Target, a bacterial four helix bundle protein: MKEEGKKYENDLEKRTFRFSVDVIKFLKTIKYSKENDVLKYQLAKAATSIGANYEEAQGAFSKEDFKYKISICFREAKEANYWLRILKEVGISNNETLYDLIQESSELKNIFGSIMKKIHFRKDV

Starting binder, a nanobody (VHH): QLQLVESGGGLVQAGGSMRLSCAASRNVRLLWMGWHRQAPGKQRELVAKITKKGELYADSVKGRFTISRDNTKNTVYLQMNSLKVEDTAVYYCAAFSLNLFKDYWGQGTQVTVSS

The two are predicted to dock like this:
């Protein structure tokens, strides 16, 4: 939760979980094909990894370990956004759900990027 | 603003025990809470940390000190047993906030172990 925005901190565990679920539900609506199977797998893996790594970050013993786990969340959010944009461009599904997921993945990417920038290290602590 | 308030320090004889407490002034999410200490002429060093996944101890206190947390109060305790003169230091409570992504430090409490 940012001090100003405050909605992100308390809901981020729920938000990343919800994103994972929404992506999986969306992927179930896409007709099977060999070509689509690769895209579906890659998106599913990236999207679910965001929440999984954020959950792992909750047990970190150091800022370094926490920031590292957040950097993985950031990378996976970028990757999920990329795969979603590809799905849009190839016309596999072009509805409001896909647009919402593209926007949400971009927002998650920005949130994790901001968290990484806020974490500062001091050698003496 | 979040403040960490230590209590429980003082004078104790070598071989004795003492319990330190640290309470967060606000109910916020904390990734870890823990204790550091600074002896005269030395740099501040980690004593113990606690997260939801477990505890971490400095080698110099392992087996003698126990950190614990009251999950309902954002309060951490340090039980110090078999105290040695070398444990004499100012003990600082520390925490990392998940709400603000900042380190917080208490004002410190003096622990003096006499022979």
């Amino acid at each position: 939760m940012k001090e100003e925005g405050k909605k992100y901190e308390n809901d981020l565990e729920k938000r990343t979980f919800r994103f994972s679920v929404d992506v999986i539900k969306f992927l179930k609506t896409i007709k099977y094909s060999k070509e689509n199977d690769v895209l579906k797998y890659q998106l599913a893996k990236a999207a679910t990894s965001i929440g999984a790594n954020y959950e792992e970050a909750q047990g970190a013993f150091s800022k370094e370990d926490f920031k590292y786990k957040i950097s993985i969340c950031f990378r996976e959010a970028k990757e999920a956004n990329y795969w979603l944009r590809i799905l849009k461009e190839v016309g596999i599904s072009n509805n409001e759900t896909l647009y919402d997921l593209i926007q949400e993945s971009s927002e998650l990417k920005n949130i994790f990027g901001s968290i990484m920038k806020k974490i500062h290290f001091r050698k003496d602590v | 603003q979040l403040q960490l308030v230590e209590s429980g320090g003082g004078l104790v004889q070598a071989g004795g025990s003492m319990r330190l407490s640290c309470a967060a002034s606000r109910n916020v999410r904390l990734l870890w809470m823990g204790w550091h200490r600074q002896a005269p002429g030395k740099q501040r060093e980690l004593v113990a940390k606690i997260t939801k996944k477990g505890e971490l101890y400095a080698d110099s206190v392992k087996g003698r000190f126990t950190i614990s947390r009251d999950n309902t109060k954002n309060t951490v305790y340090l039980q110090m047993n078999s105290l040695k003169v070398e444990d004499t230091a100012v003990y600082y409570c520390a925490a990392f906030s998940l709400n603000l992504f900042k380190d917080y430090w208490g004002q410190g409490t003096q622990v003096t172990v006499s022979s």

The site on the target centres on a short loop, Ala60, Phe61 and Ser62, with Tyr54 through Gly59 on the helix before it and Lys63 and Phe66 on the helix after it. The helical residues Glu9, Asn10, Ile115, Lys118 and Ile119 complete the surface. Numbering is sequential along each chain, with no antibody scheme.

All structures and binding changes here come from a computational model and are not measured. Each mutant is made from, and compared with, the best design so far, called the template.

In the presence of Thr51→Ser, in the binder's CDR2, predicted binding appears enhanced. The starting nanobody has no reliable placement on the target, whereas in the mutant Ser51 hydrogen-bonds to the backbone of target Gly59 and rests against target Phe61. Serine keeps threonine's hydroxyl and drops its methyl, which may let it approach the backbone more closely. This mutant becomes the template.

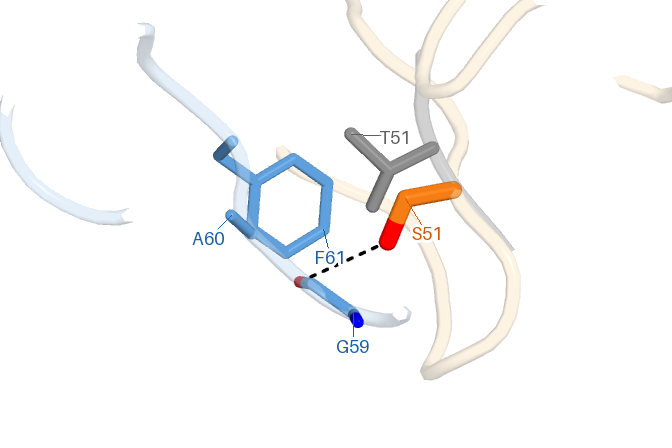
Thr51→Ser beside target Gly59, Ala60 and Phe61, with the old side chain gray, the new one orange and target residues blue. Only one of the repeated predictions is pictured each time, with dashes for its possible hydrogen bonds; the discussion ignores those that don't recur across predictions.

If Leu31→Lys and Trp32→Met in CDR1 and Asp103→Gly in CDR3 are made, binding is expected to be poorer. In the template, Leu31 lies against target Phe66, Trp32 covers target Ala60 through Lys63, and Asp103 forms a salt bridge with that lysine. The mutant cannot be placed with confidence. A charge beside a phenyl ring, a lost aromatic surface or a lost ion pair could each be responsible.

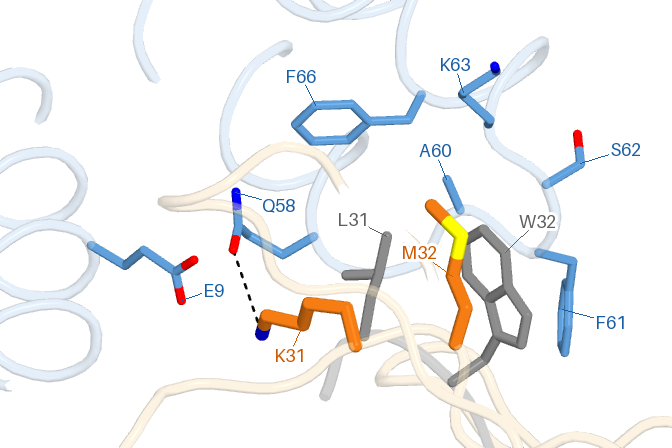
Trp32→Met and Leu31→Lys, with target Gln58, Ala60 through Lys63, and Phe66.

In silico, Lys49→Asp in CDR2 with Phe96→Tyr in CDR3 should lower affinity sharply. The template's Lys49 lies along target Phe61 and hydrogen-bonds to its backbone, while Phe96 leans on target Lys63. No dependable complex emerges for the mutant. Aspartate lacks lysine's reach and its hydrogen bond donor, and tyrosine adds a hydroxyl that needs room, but their effects cannot be separated.

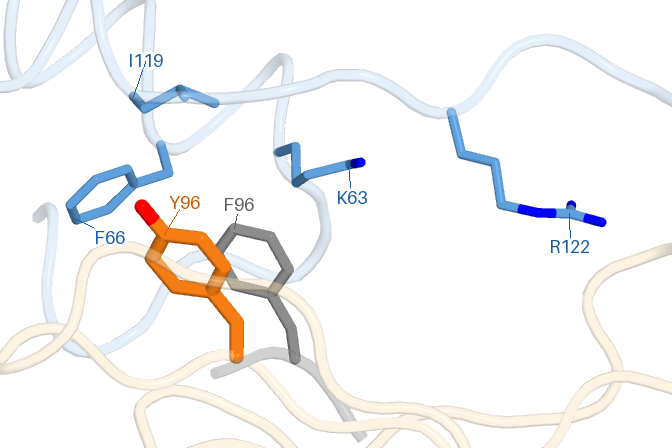
Phe96→Tyr, with target Lys63, Phe66, Ile119 and Arg122.

The Gly54→Ala mutant is predicted to bind less tightly than the template. This CDR2 glycine only grazes target Phe61, and the mutant's placement is uncertain, so contacts explain little. Glycine may permit a backbone turn that other residues make less easily.

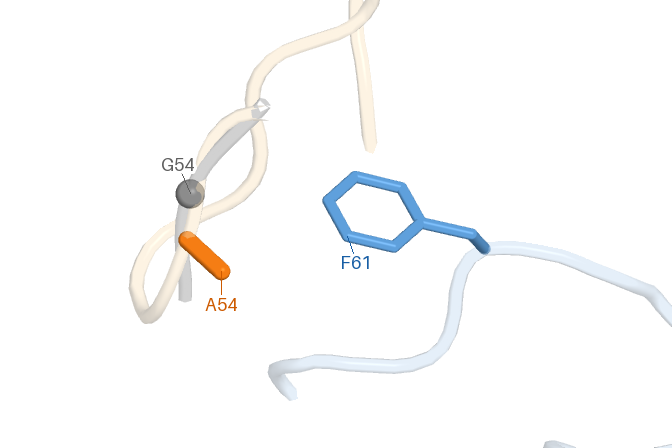
Gly54→Ala near target Phe61.

The computed verdict on Trp32→Tyr in CDR1 is improved binding. Tryptophan spreads over target Ala60, Phe61, Ser62 and Lys63. Tyrosine stays against Phe61 and Ser62 and adds a hydrogen bond to the Lys63 backbone, so a smaller ring with a polar tip seems to suit this loop. The gain comes despite a lost salt bridge between binder Lys52 and target Glu55, and Tyr32 is carried forward.

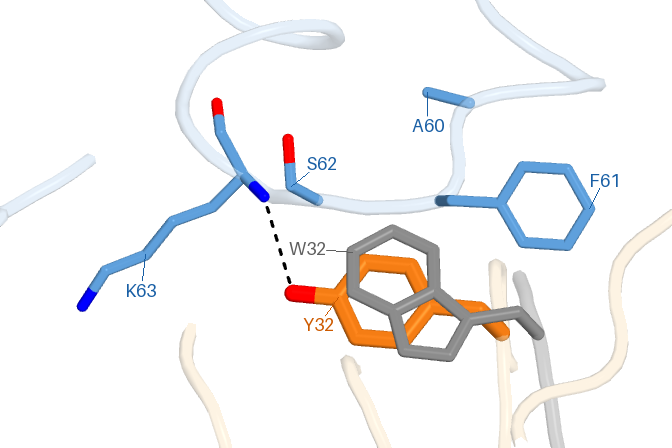
Trp32→Tyr, with target Ala60, Phe61, Ser62 and Lys63.

With Leu100→Thr in CDR3, modelled binding appears enhanced. Neither side chain keeps a lasting contact with the target, but binder Phe96 now reaches target Ile119. The benefit is probably indirect, perhaps through the way CDR3 sits. Thr100 joins the template.

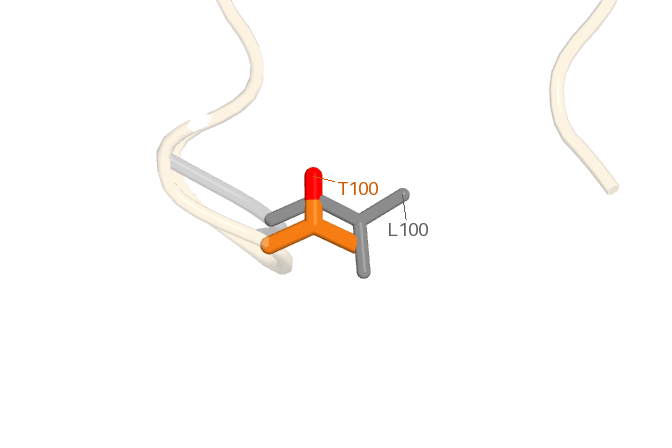
Leu100→Thr, with no target residue near enough to be drawn.

If Leu31→Arg is made in CDR1, binding is expected to be much poorer. Leucine touches target Gln58 and Phe66, while arginine gains a hydrogen bond to Gln58 but leaves Phe66. Binder Phe96 also parts from target Ile119, and binder Asp103 loses its salt bridge to target Lys63. The new polar bond apparently cannot pay for these losses, which suggests that this position is best kept nonpolar.

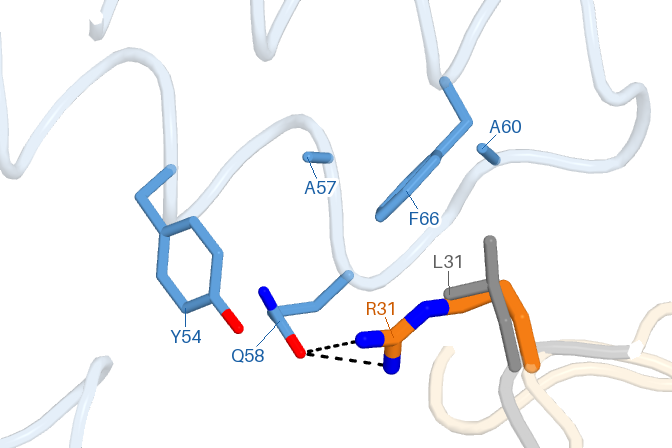
Leu31→Arg, with target Tyr54, Ala57, Gln58, Ala60 and Phe66.

In silico, combining Tyr32→His, Lys53→Ser and Phe101→Trp, one in each CDR, should greatly lower affinity. His32 hydrogen-bonds to the target backbone at Phe61 instead of Lys63 and gives up Ser62. Ser53 keeps lysine's contacts with target Gly59 and Phe61 and adds a bond to the Gly59 backbone. Phe101 sits among target Phe66, Ile115, Lys118 and Ile119, whereas the larger Trp101 trades Ile115 and Lys118 for Lys63, Lys67 and Arg122.

The whole nanobody shifts, taking its Phe96 off target Phe66 and Ile119 and breaking its Asp103 salt bridge. Contacts form elsewhere, including a backbone hydrogen bond from binder Asn99 to target Arg122, but they seem a poor exchange. No single mutation can be blamed.

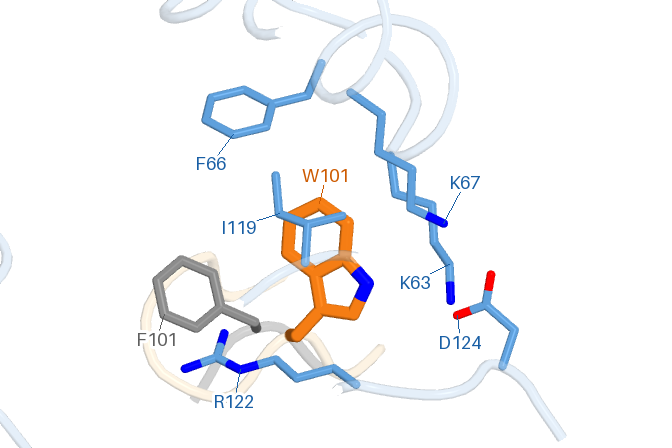
Phe101→Trp, with the old binder laid onto the new pose, beside target Lys63, Phe66, Lys67, Ile119 and Arg122.

The mutant carrying Ile50→Tyr in CDR2 and Phe101→Gln in CDR3 is modelled to bind far less tightly than the template. It finds no convincing position on the target. Glutamine takes away the ring lying against target Phe66, Ile115, Lys118 and Ile119, a plausible cost on such a greasy patch. Ile50 only brushes target Phe61, though a bulky tyrosine there might disturb CDR2 itself.

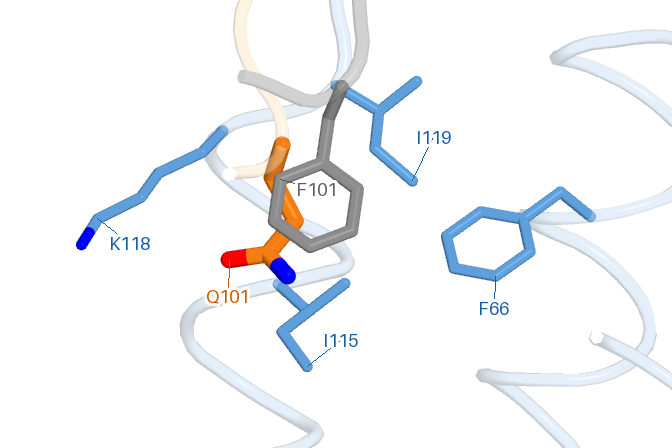
Phe101→Gln, with target Phe66, Ile115, Lys118 and Ile119.

For Arg29→Tyr in CDR1 with Ser51→Tyr in CDR2, the computed verdict is greatly worsened binding. Arg29 skims target Glu9, Asn10, Glu13 and Gln58, while Tyr29 settles against target Lys7. Tyr51 lies on target Ala60 and Phe61 and bonds to the backbone of Phe61 in place of Gly59. The nanobody moves, its Tyr32 and Lys49 stop packing against target Phe61, and Tyr32 loses its bond to target Lys63. Crowding at position 51 could explain this, although Tyr29 may contribute.

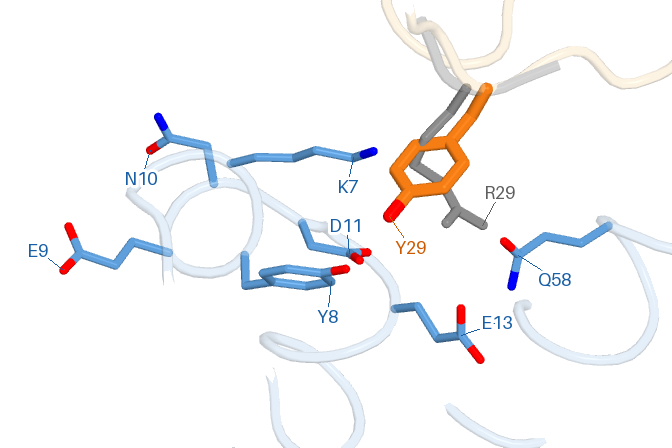
Arg29→Tyr, with target Lys7 through Asp11, Glu13 and Gln58.

In the presence of Leu31→Val in CDR1 and Phe101→Tyr in CDR3, predicted binding appears enhanced. Val31 keeps leucine's contacts with target Gln58 and Phe66 and adds Ala60, and Tyr101 occupies the same patch as phenylalanine. Elsewhere, binder Ser51 closes on target Gly59 and binder Lys53 gains a salt bridge to target Glu56, though binder Phe96 leaves target Ile119. These conservative changes may seat the binder more snugly. Their shares are unknown, and both enter the template.

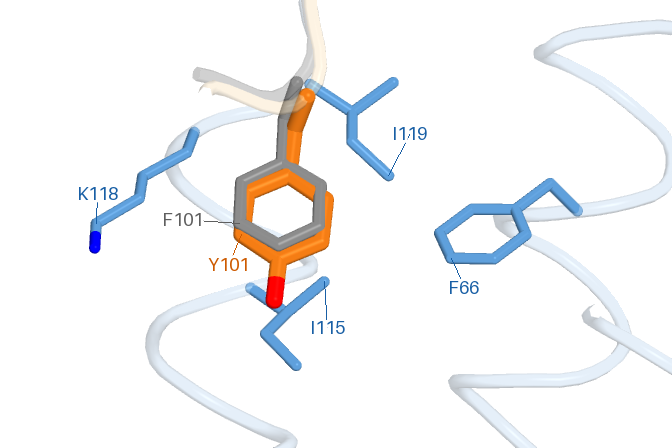
Phe101→Tyr, with target Phe66, Ile115, Lys118 and Ile119.

If Phe96→Ile is made in CDR3, binding is expected to be far poorer. Phenylalanine spans target Lys63 and Phe66, but isoleucine reaches only Lys63. The loss spreads to CDR1, where Val31 leaves target Gln58 and Tyr32 loses its bond to the target's Lys63 backbone. The flat ring seems to support its neighbours in a way that a shorter, branched side chain cannot.

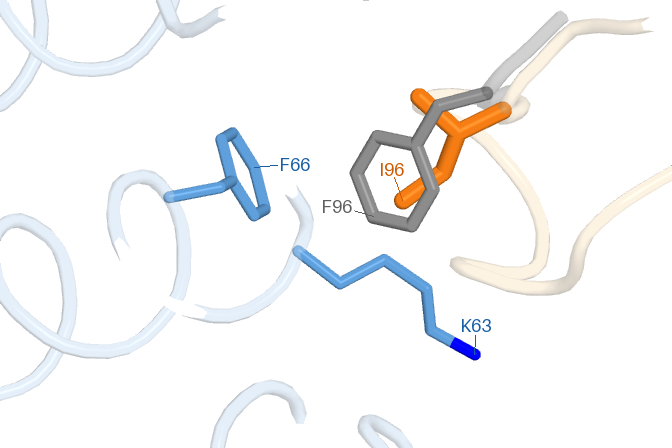
Phe96→Ile, with target Lys63 and Phe66.

In silico, Phe96→Asp should lower affinity steeply. The ring that meets target Lys63 and Phe66 is gone, and the mutant has no trustworthy bound arrangement. Aspartate could in principle pair with the lysine, but aromatic packing appears to matter more here than complementary charge.

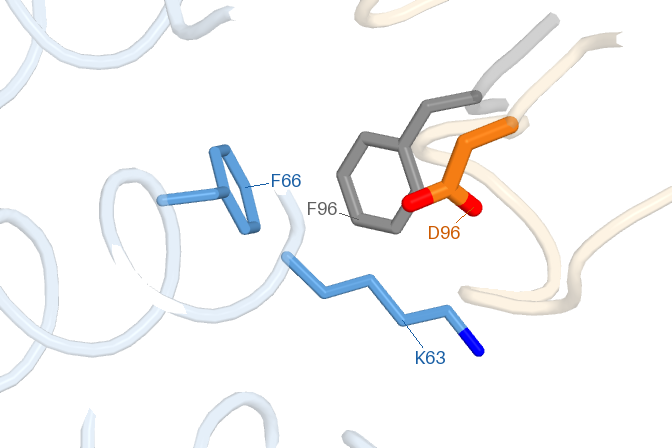
Phe96→Asp, with target Lys63 and Phe66.

The mutant with Tyr32→Arg, Ile50→Glu and Phe96→Trp is predicted to bind much less tightly than the template. Its placement is unresolved, so only the old contacts offer clues. Arginine replaces the ring on target Phe61 and Ser62, glutamate puts a charge at the fringe of Phe61, and tryptophan may be too large for the space by target Lys63 and Phe66. Any of these could account for the drop.

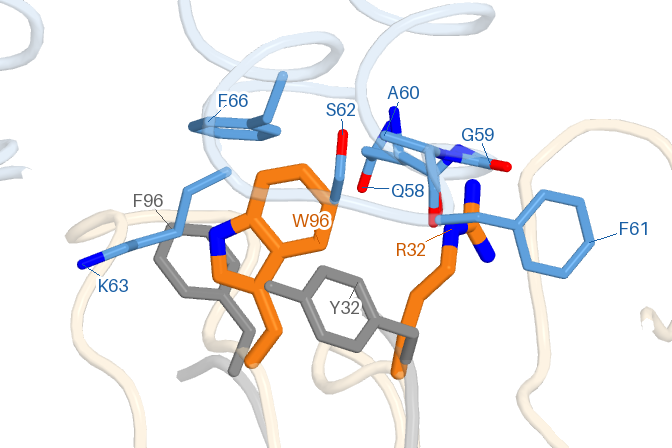
Tyr32→Arg and Phe96→Trp, with the mutant laid onto the template's pose, beside target Gln58 through Lys63 and Phe66.

The computed verdict on Lys53→Arg in CDR2, together with Asn99→Asp and Asp103→Glu in CDR3, is improved binding. The contacts do not explain it. Arg53 stays against target Gly59 and Phe61 but lacks lysine's salt bridge to Glu56, Glu103 lets go of target Lys63, and position 99 has no stable contact before or after. Binder Arg29 also loses a hydrogen bond to target Gln58. Those polar links seem dispensable in this setting, and all three mutations are kept.

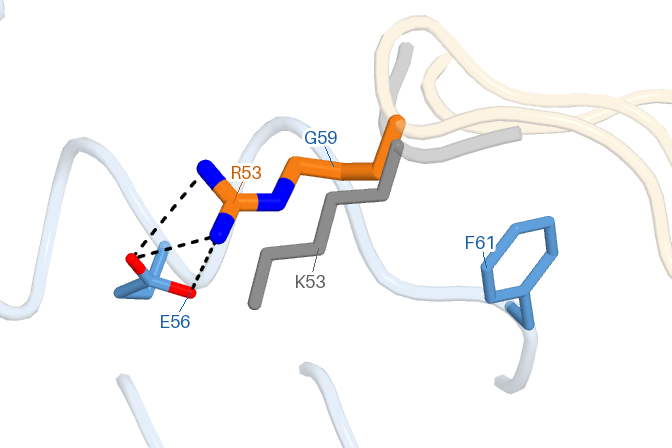
Lys53→Arg, with target Glu56, Gly59 and Phe61.

With Gly54→Leu and Leu56→Ile in CDR2, modelled binding appears diminished. Ile56 meets target Phe61 as leucine does, but Leu54 loses glycine's faint touch on that residue, and binder Ser51 comes away from it too. The result agrees with Gly54→Ala in suggesting that this turn prefers glycine, although Ile56 may share the cost.

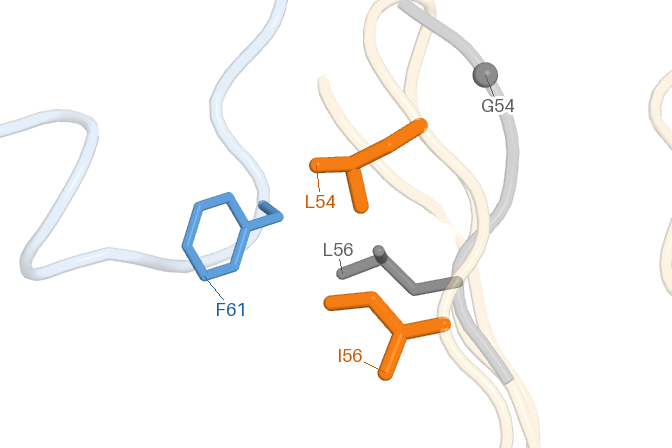
Leu56→Ile and Gly54→Leu near target Phe61.

If Ser51→Ile is made in CDR2, binding is expected to be much poorer. Isoleucine still touches target Phe61, but it has no hydroxyl and loses both the hydrogen bond and the packing at target Gly59. Binder Val31, Lys49 and Arg53 lose their packing against target Gln58, Phe61 and Gly59, respectively. Taken with threonine and tyrosine at this position, this points to a tight space that suits a small hydrogen bond donor.

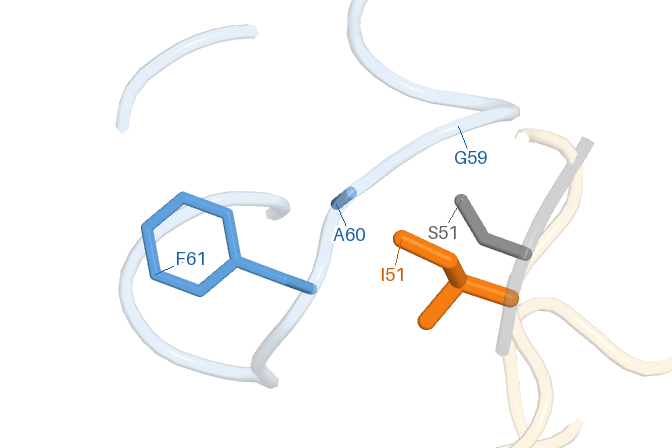
Ser51→Ile, with target Gly59, Ala60 and Phe61.

The best design overall carries Leu31→Val, Trp32→Tyr, Thr51→Ser, Lys53→Arg, Asn99→Asp, Leu100→Thr, Phe101→Tyr and Asp103→Glu. It is predicted to bind far better than the starting nanobody, and its interface is modelled with confidence.

Its sequence: QLQLVESGGGLVQAGGSMRLSCAASRNVRLVYMGWHRQAPGKQRELVAKISKRGELYADSVKGRFTISRDNTKNTVYLQMNSLKVEDTAVYYCAAFSLDTYKEYWGQGTQVTVSS

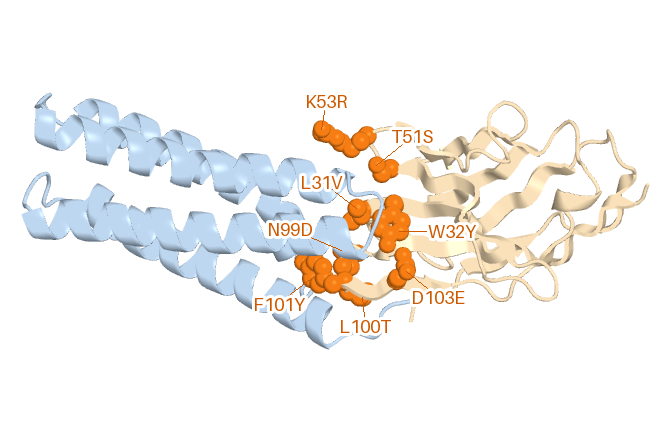
The whole final complex, with the target pale blue, the binder pale orange and the side chains that differ from the start as orange spheres.

The predictions favor a binder that surrounds target Phe61 and hydrogen-bonds to the backbone around it. Binder Ser51, Lys49 and Tyr32 bond to target Gly59, Phe61 and Lys63, respectively, and each also lies against Phe61, as do binder Arg53 and Leu56. Single mutations support serine at 51 and tyrosine at 32. At the rim of the final complex, binder Lys52 pairs with target Glu55 and binder Arg29 rests on target Glu9.

They also favor nonpolar and aromatic cover for target Phe66, supplied by binder Val31, Phe96, Leu98 and Tyr101. Position 31 does best with a compact aliphatic side chain, 96 with phenylalanine, and 101 with a phenylalanine or tyrosine ring that extends to target Ile115, Lys118 and Ile119.

The changes to avoid in the binder, by these predictions, are a long, positively charged residue at 31, bulk at 51, replacement of Gly54 and loss of the ring at 96. Aspartate at 49, substitutions at 50 and tryptophan at 96 or 101 are suspect too, though they appear only alongside other mutations. Close packing and backbone hydrogen bonds seem more worth preserving on this target than any individual salt bridge.